Target, a DUF5666 domain-containing protein from Pseudomonadota: MPLFPIARVAAGFAMSTLLAATAAAHHGWSWADEDQMRLTGVVKQVVVAPPHPYLEVQTQNDGLWRVELGNPSQTRESGFNETSAKAGQSIVATGNRARDHAEKRMKAVQVSVDGKTYDIYPDRIRR

Starting minibinder: MISDLSERDLRLLRRFIEEMLRHGPDSAAARAAMEAVIEEGESPDVRDFALDWREGEADDLDWARETLRLAREELRRRQ

Here is the predicted structure of the unmutated complex.
């Protein structure tokens, strides 16, 4: 059953997931897994710059991770800004890992820096 | 970081933001450029930028203008 763009089995899933397309119509997390994980480490860098804000987090045994934050409005609504973290602080990030596990990258829904918590995407925090 | 993006991604951002600023984010031209970013963008950051506008979650035109300025500068630097 071709869904896109016409007869190609590129759409060849079992009968469209469009019934519950609400999640699929959400913004750009198609590059990330739906399961959430926790990442613990030390802030290496804070980048509040175009095109999107992110952190670099050094883990003890799993290398350097890129932790993507929300767009400026989402990030600001959480209370997180470029003074909320600096290199050397402890951080716990909860979020969705990139589907390509060769990349050490995640989309954060919550971060906690030295015990202060910022809910970047409150409605998407699981567990 | 803009300096980490491919030339393709820089051109996609430039086009989308230029159309959005010129004709408005809801114009047919801006929407077509937005979809091109989403479908053809290489970096998650670039795709997320456009998706935020498509989903109605982005409203920060100053951020968009700064992104455009930096993309233009980087494209010039690489020429």
């Amino acid at each position: 059953m071709p869904l896109f763009p016409i007869a190609r089995v590129a759409a060849g899933f079992a009968m469209s997931t469009l019934l519950a397309a609400t999640a699929a119509a959400h913004h750009g997390w198609s590059w990330a897994d739906e399961d959430q994980m926790r990442l613990t480490g030390v802030v290496k860098q804070v980048v509040v710059a175009p095109p999107h804000p992110y952190l670099e987090v050094q883990t003890q045994n799993d290398g350097l991770w890129r932790v993507e934050l929300g767009n400026p409005s989402q990030t600001r609504e959480s209370g997180f800004n470029e003074t909320s973290a600096k290199a050397g602080q402890s951080i716990v990030a909860t979020g969705n890992r990139a589907r390509d596990h060769a990349e050490k990258r995640m989309k954060a829904v919550q971060v906690s820096v030295d015990g202060k918590t910022y809910d970047i995407y409150p409605d998407r925090i699981r567990r | 970081m803009i300096s980490d993006l491919s030339e393709r991604d820089l051109r996609l951002l430039r086009r989308f933001i230029e159309e959005m600023l010129r004709h408005g984010p809801d114009s047919a031209a801006a929407r077509a450029a937005m979809e091109a970013v989403i479908e053809e963008g290489e970096s998650p950051d670039v795709r997320d930028f456009a998706l935020d506008w498509r989903e109605g979650e982005a409203d920060d035109l100053d951020w968009a203008r700064e992104t455009l300025r930096l993309a233009r500068e980087e494209l010039r630097r690489r020429q």

All structures and binding effects described here were computed, and none was measured.

## Variant 1: positions 44 and 52

The starting binder, the first parent, received P to V at position 44 and D to Y at position 52. P44 had rested against target W31 and R105, while D52 hydrogen-bonded to target H52 and touched N71.

The predicted effect was negative. V44 kept only target R105. Y52 spread across target G28, H52, N71 and K107, hydrogen-bonding to K107 in place of H52. The broader contact may not have made up for the interactions lost.

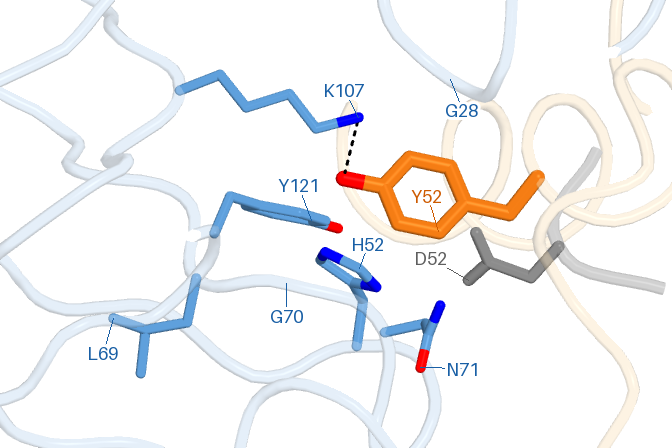
D to Y at position 52, with the old side chain in gray, the new one in orange, and target residues including H52, N71 and K107 in blue. Each close-up shows one of several predicted models, with close polar atoms joined by dashes; a bond that most other predictions lack is treated as absent in the text.

## Variant 2: positions 57 and 66

The swaps were E to L at position 57 and E to F at position 66. Binder E57 had formed a salt bridge with target R124, and E66 only grazed target P50.

Together they had a strongly negative predicted effect. F66 settled against target P50, and the L57 backbone hydrogen-bonded to target N71, but the salt bridge was gone. Binder M1, L5 and D45 also lost packing, suggesting a disturbance well beyond the swapped sites.

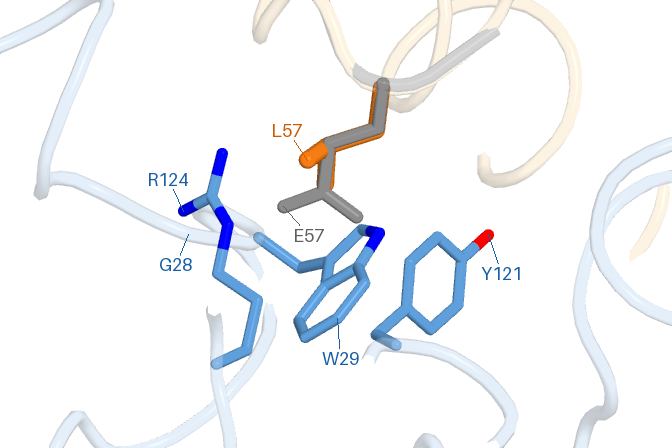
E to L at position 57 near target W29, Y121 and R124, with the parent overlaid on the new pose.

## Variant 3: positions 13 and 49

This variant combined L to Y at position 13 with F to Y at position 49. Binder F49 had lain against target P51, which L13 just brushed.

The predicted effect was strongly negative, and the binder could not be placed reliably. Burying hydroxyl groups beside a nonpolar proline ring may be costly, though there were no dependable contacts to confirm this.

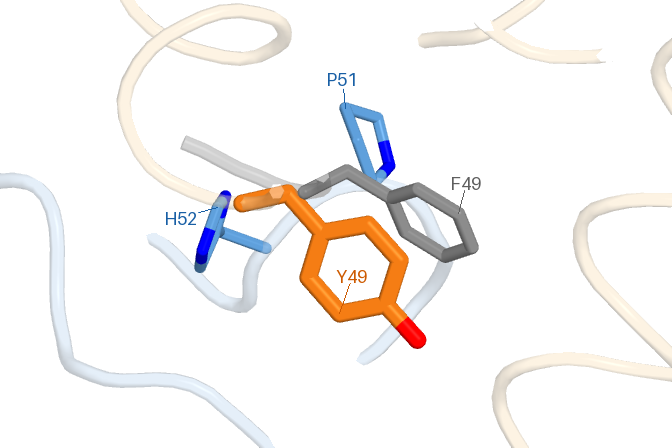
F to Y at position 49 beside target P51 and H52.

## Variant 4: positions 57 and 70

E to A at position 57 came with L to N at position 70. In the parent, E57 paired with target R124 and L70 covered target P50.

The pair was negative in predicted effect. A57 only skimmed target Q74, and N70 hardly reached target P50. Binder E55 took over the salt bridge to target R124, but this and other new contacts apparently did not offset the loss of the original side chains.

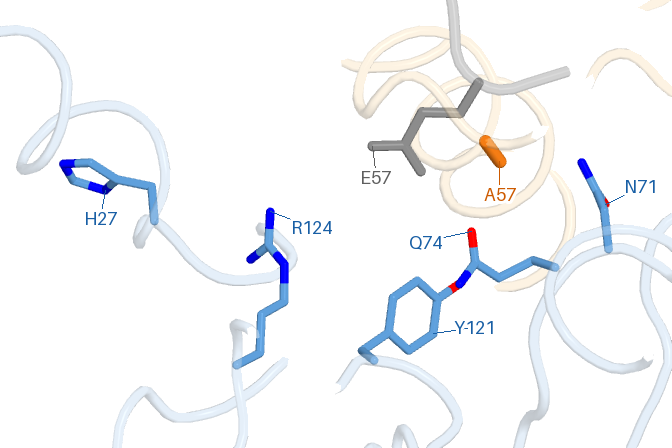
E to A at position 57 among target N71, Q74, Y121 and R124.

## Variant 5: positions 13 and 67

The binder took L to P at position 13 and T to I at position 67. L13, in the first helix, had been at the fringe of target P51, while T67, in the fourth, sat against target P50 and P51.

A large negative effect was predicted, with no reliable binding arrangement. Proline lacks the backbone NH that a helix uses for hydrogen bonding and may have distorted the fold. Isoleucine could also have crowded the target's prolines.

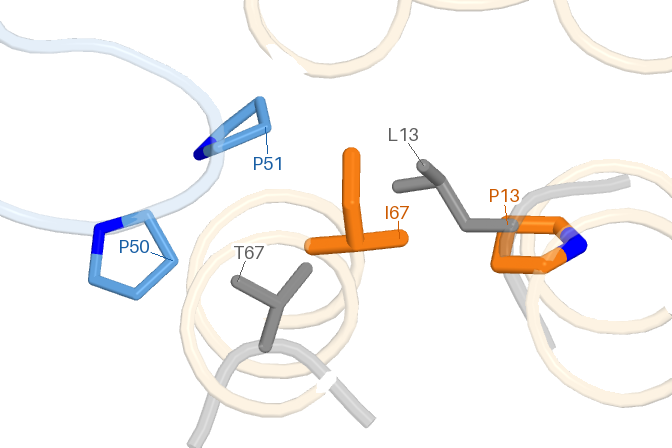
T to I at position 67 and L to P at position 13 near target P50 and P51, with the variant overlaid on the parent's pose.

## Variant 6: positions 2 and 44

Here the swaps were I to A at position 2 and P to A at position 44. Binder I2 had contacted target P50 and P51, and P44 had contacted target W31 and R105.

The predicted effect came out negative. A2 made no lasting contact, and A44 scarcely reached target R66. The binder shifted, and its D48 lost a hydrogen bond to target W31. Alanine was probably too small to fill one or both sites.

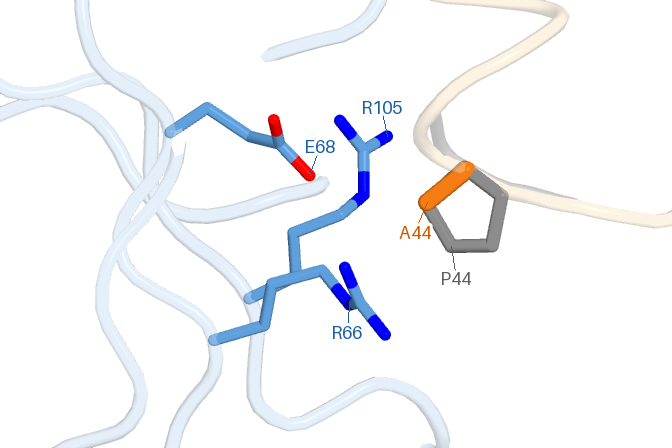
P to A at position 44 near target R66, E68 and R105, with the parent overlaid on the new pose.

## Variant 7: positions 5 and 55

L to F at position 5 was paired with E to V at position 55. Binder L5 had leaned on target P51, and E55 had only marginal contact with target A25.

This gave a negative predicted effect. F5 still met target P51, while V55 had no consistent partner. Binder M1, I2 and P44 each lost packing, so the larger ring may have displaced its neighbours at the N-terminus.

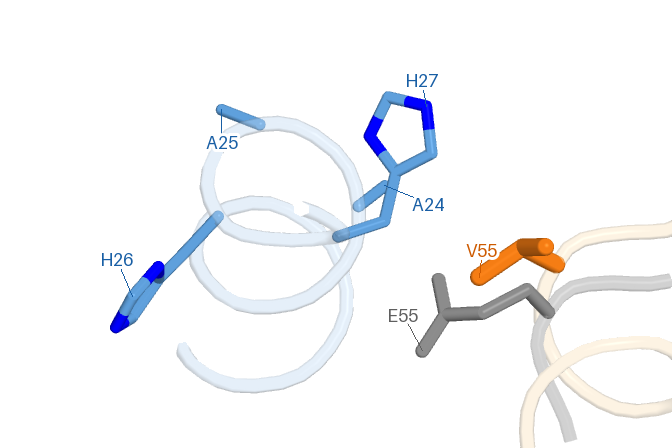
E to V at position 55 beside target A24, A25, H26 and H27.

## Variant 8: positions 44 and 67

This variant carried P to I at position 44 and T to W at position 67. The proline had touched target W31 and R105, and the threonine target P50 and P51.

Their predicted effect was strongly negative. No trustworthy pose emerged, so contacts could not explain it. Tryptophan may simply be too bulky for the space threonine occupied.

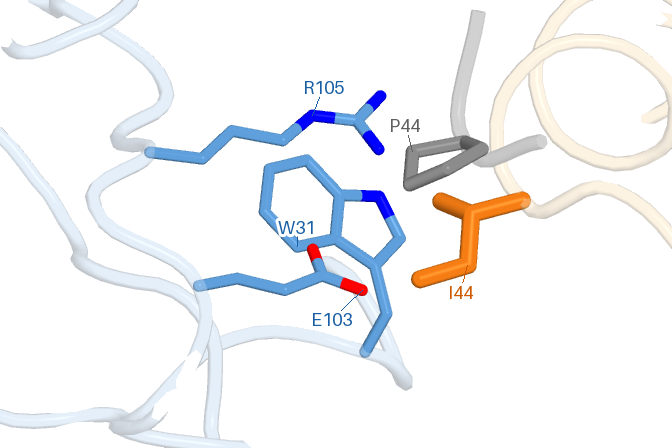
P to I at position 44 near target W31, E103 and R105.

## Variant 9: positions 52 and 55

The third helix received D to R at position 52 and E to P at position 55. Binder D52 had engaged target H52 and N71, while E55 lay just within reach of target A25.

The prediction showed a large negative effect and left the binder's placement uncertain. Arginine would bring positive charge near target K107, and proline could disrupt the helix. Either might have been enough.

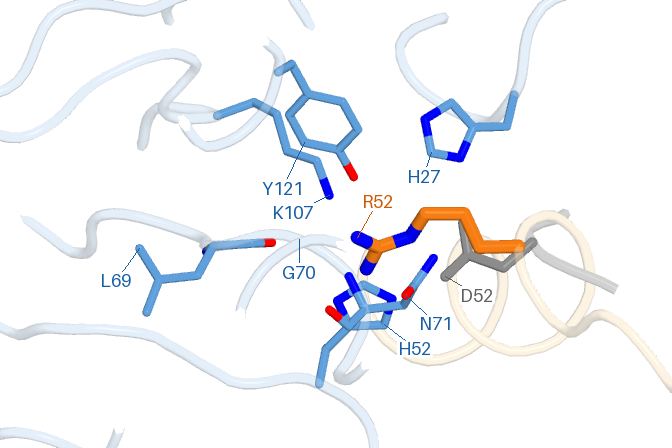
D to R at position 52 near target H52, N71 and K107, with the variant overlaid on the parent's pose.

## Variant 10: positions 52 and 63

The swaps were D to E at position 52 and W to F at position 63. Binder D52 had hydrogen-bonded to target H52. W63 had covered target A49, P50, P51, P53 and P72 and hydrogen-bonded to the P51 backbone.

The net predicted effect was negative. E52 kept the bond to target H52 and added links to Y121 and K107. F63 retained most of the packing but lost target P53 and the backbone bond. Phenylalanine has no ring NH to donate, which plausibly outweighed the glutamate's gains.

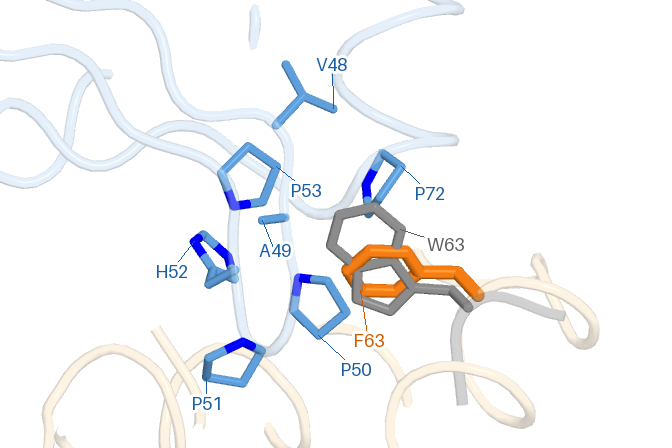
W to F at position 63 against target A49, P50, P51, P53 and P72.

## Variant 11: positions 2 and 52

I to T at position 2 accompanied D to T at position 52. Binder I2 had rested on target P50 and P51, and D52 had reached target H52 and N71.

A strongly negative predicted effect followed. The pose moved, leaving T2 grazing target V47 and T52 without a stable partner. Binder L5, D48 and W63 lost packing too. Threonine seemed a poor substitute for either a larger hydrophobic group or a carboxylate.

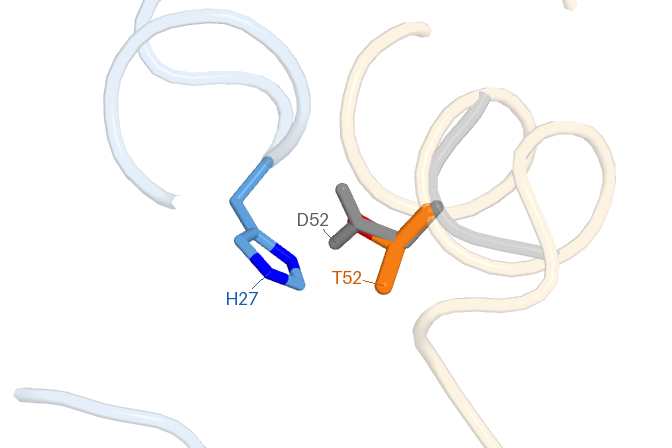
D to T at position 52 near target H27, with the parent overlaid on the new pose.

## Variant 12: positions 15 and 51

This variant combined R to D at position 15, in the first helix, with L to Q at position 51, in the third. Neither old residue had consistently touched the target.

The predicted effect was strongly positive, and the variant became the parent, carrying both swaps forward. Q51 hydrogen-bonded to the backbone of target G28 and lay against W29, while binder D15 stayed out of contact. The amide's extension of the interface is the likelier explanation, but an indirect contribution from the charge reversal could not be excluded.

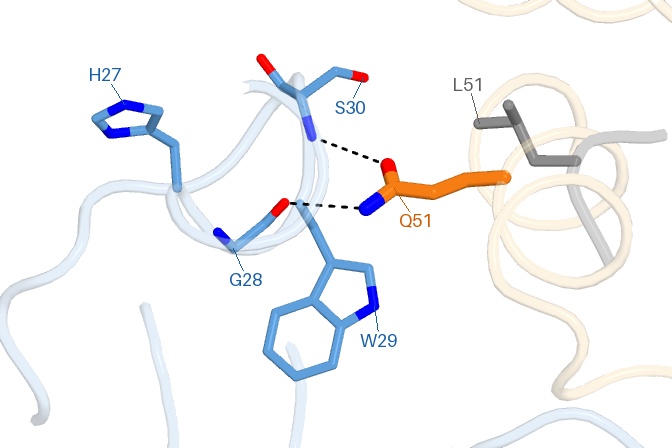
L to Q at position 51 beside target H27, G28, W29 and S30.

## Variant 13: positions 49 and 67

The new parent received F to Y at position 49 and T to S at position 67. Both old residues had contacted target P51, and T67 also met target P50.

The predicted effect was large and negative. Y49 lay against target H52 instead, and S67 hardly reached the prolines. Binder I2 gained contacts, but L5 left target P51 and Q51 left target W29. Adding a hydroxyl and removing a methyl probably loosened the nonpolar fit around the prolines.

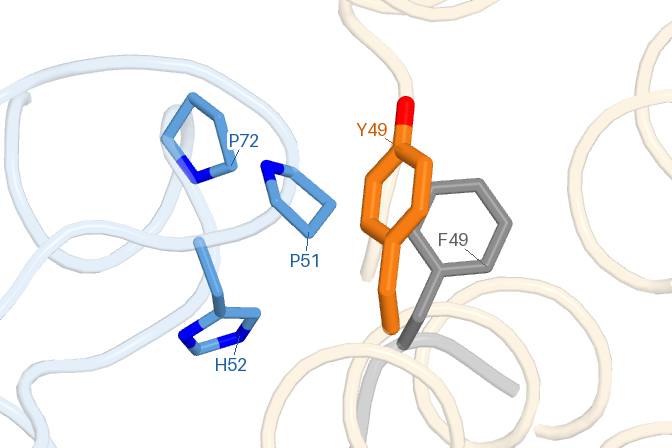
F to Y at position 49 near target P51, H52 and P72.

## Variant 14: positions 47 and 67

R to Q at position 47 was tried with T to E at position 67. Binder R47 had hydrogen-bonded to target S30, and T67 had adjoined target P50 and P51.

The combination had a strongly negative predicted effect and yielded no dependable complex. A carboxylate pressed against proline rings would lose water without gaining a charged partner, which is one possible cause.

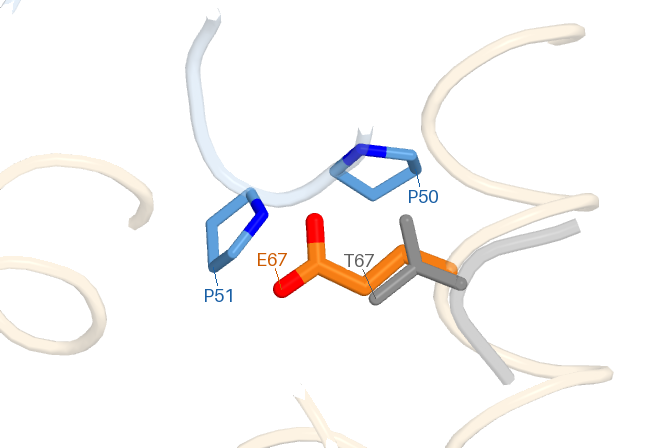
T to E at position 67 beside target P50 and P51.

## Variant 15: positions 45 and 57

The swaps were D to Y at position 45 and E to N at position 57. D45 had touched target P51 and H52 and formed a salt bridge with R66, close to the like-charged E68. Binder E57 had paired with target R124 and bonded through its backbone to N71.

In the prediction, the effect was strongly negative. Y45 contacted target H52, Y54, R66 and E68, and N57 hydrogen-bonded to target N71 and R124. Both salt bridges vanished, and binder P44, R47 and Q51 lost contacts with target W31, S30 and G28, respectively. Tyrosine's bulk or the missing charge at position 57 may have been responsible.

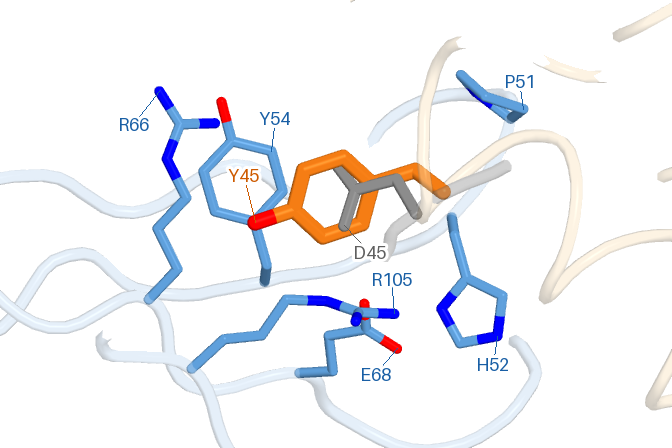
D to Y at position 45 among target H52, Y54, R66 and E68.

## Variant 16: positions 51 and 67

Q to N at position 51 came with T to K at position 67. Binder Q51 had engaged target G28 and W29, and T67 had sat on target P50 and P51.

A large negative effect was predicted, and the binding mode was unresolved. The shorter amide may have fallen short of its partners, or lysine's length and charge may have suited the prolines poorly.

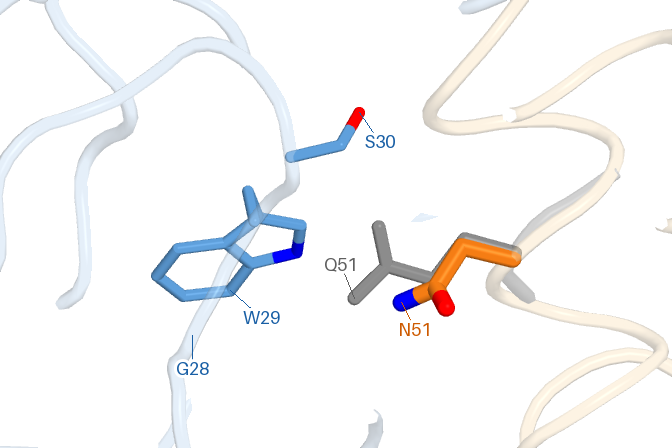
Q to N at position 51 near target G28, W29 and S30, with the variant overlaid on the parent's pose.

## Variant 17: positions 44 and 63

This variant had P to I at position 44 and W to I at position 63. Binder P44 had met target W31 and R105. W63 had spanned target V48 through P53, plus P72, and bonded to the P51 backbone.

The predicted effect proved strongly negative. I44 preserved the proline's contacts, whereas I63 kept only target P72. Binder D59 also lost its bond to target S73, and T67 slipped off target P51. This pointed to the missing indole as the likely main cause.

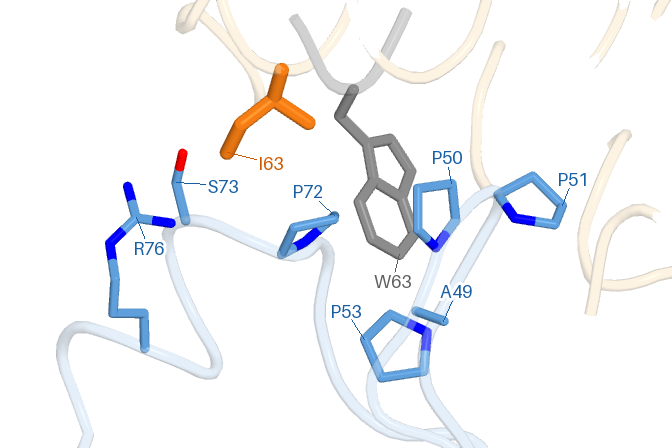
W to I at position 63 near target P50, P51, P72 and S73.

## Variant 18: positions 45 and 48

The third helix took D to S at position 45 and D to H at position 48. D45 had paired with target R66 while lying near the acidic E68. Binder D48 had touched target W29, W31 and H52, with a hydrogen bond to W31 and a salt bridge to K107.

A positive effect was predicted, and both swaps passed into the new parent. In a shifted pose, S45 touched target P51 and hydrogen-bonded to R66. H48 lay against target W31 and hydrogen-bonded to H52, E68 and K107. Binder R47 exchanged its bond to target S30 for a salt bridge with E103, and binder Q51 let go of target G28. Less repulsion from target E68 and the histidine's bonding network may both have helped.

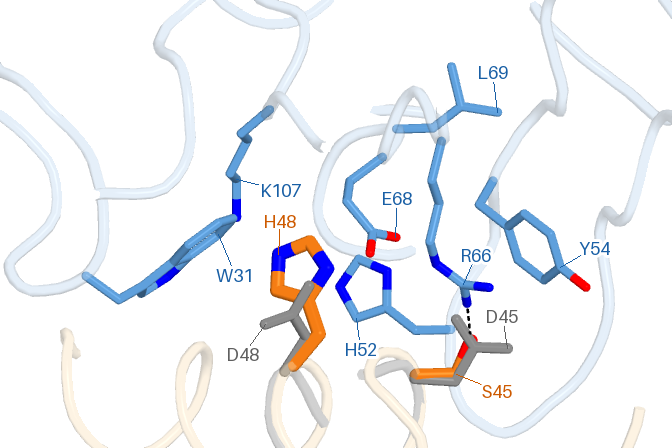
D to H at position 48 and D to S at position 45 among target W31, H52, R66, E68 and K107, with the parent overlaid on the new pose.

## Variant 19: positions 7 and 63

E to T at position 7 was combined with W to Y at position 63. Binder E7 had no regular target partner. W63 had covered target A49, P50, P51 and P72 and bonded to the P51 backbone.

The predicted effect was negative. T7 remained out of contact. Y63 kept target P50, P51 and P72 but hydrogen-bonded to the A49 backbone instead, suggesting that tyrosine could not match the size and donor geometry of tryptophan.

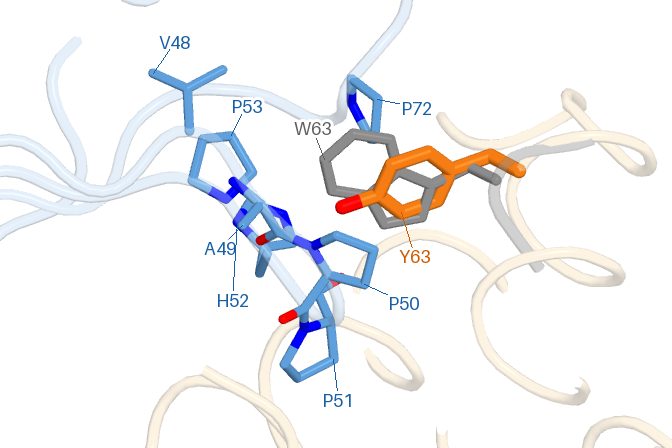
W to Y at position 63 against target A49, P50, P51 and P72.

## The best design and what the target favors

Variant 18 was the best overall, with a strongly positive predicted effect relative to the start. It carried R to D at position 15, D to S at position 45, D to H at position 48 and L to Q at position 51.

Final sequence: MISDLSERDLRLLRDFIEEMLRHGPDSAAARAAMEAVIEEGESPSVRHFAQDWREGEADDLDWARETLRLAREELRRRQ

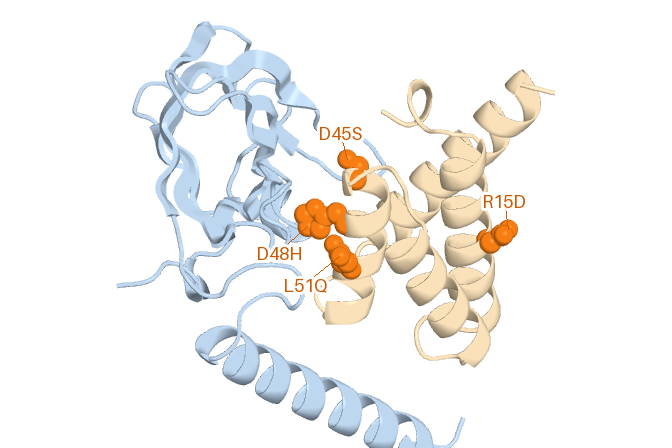
The final complex, with the target in pale blue, the binder in pale orange, and side chains that differ from the start as orange spheres.

The predictions favored a snug, largely nonpolar surround for target P50 and P51, supplied by binder I2, L5, L13, F49, W63, T67 and L70. At binder position 63, tryptophan offered both a broad ring and a donor for the target backbone, and variants with F, Y or I fared worse. Position 67 appeared to suit a compact threonine, since every variant with I, W, S, E or K there had a strongly negative predicted effect.

Beside that patch, the predictions favored well-placed polar groups. These were a small neutral S45 by target R66, H48 between target H52, E68 and K107, and Q51 reaching the target's G28 to W31 loop. Proline was preferred at binder position 44, near target R105. Acids remained favored at binder D52, facing target H52 and K107, and E57, facing target K107 and R124.

The predictions argued against charge or extra hydroxyls beside the target's prolines, trimming the hydrophobic side chains around them, new prolines within binder helices, and possibly acids close to target E68. Because all swaps came in pairs, each single-position preference remains an inference.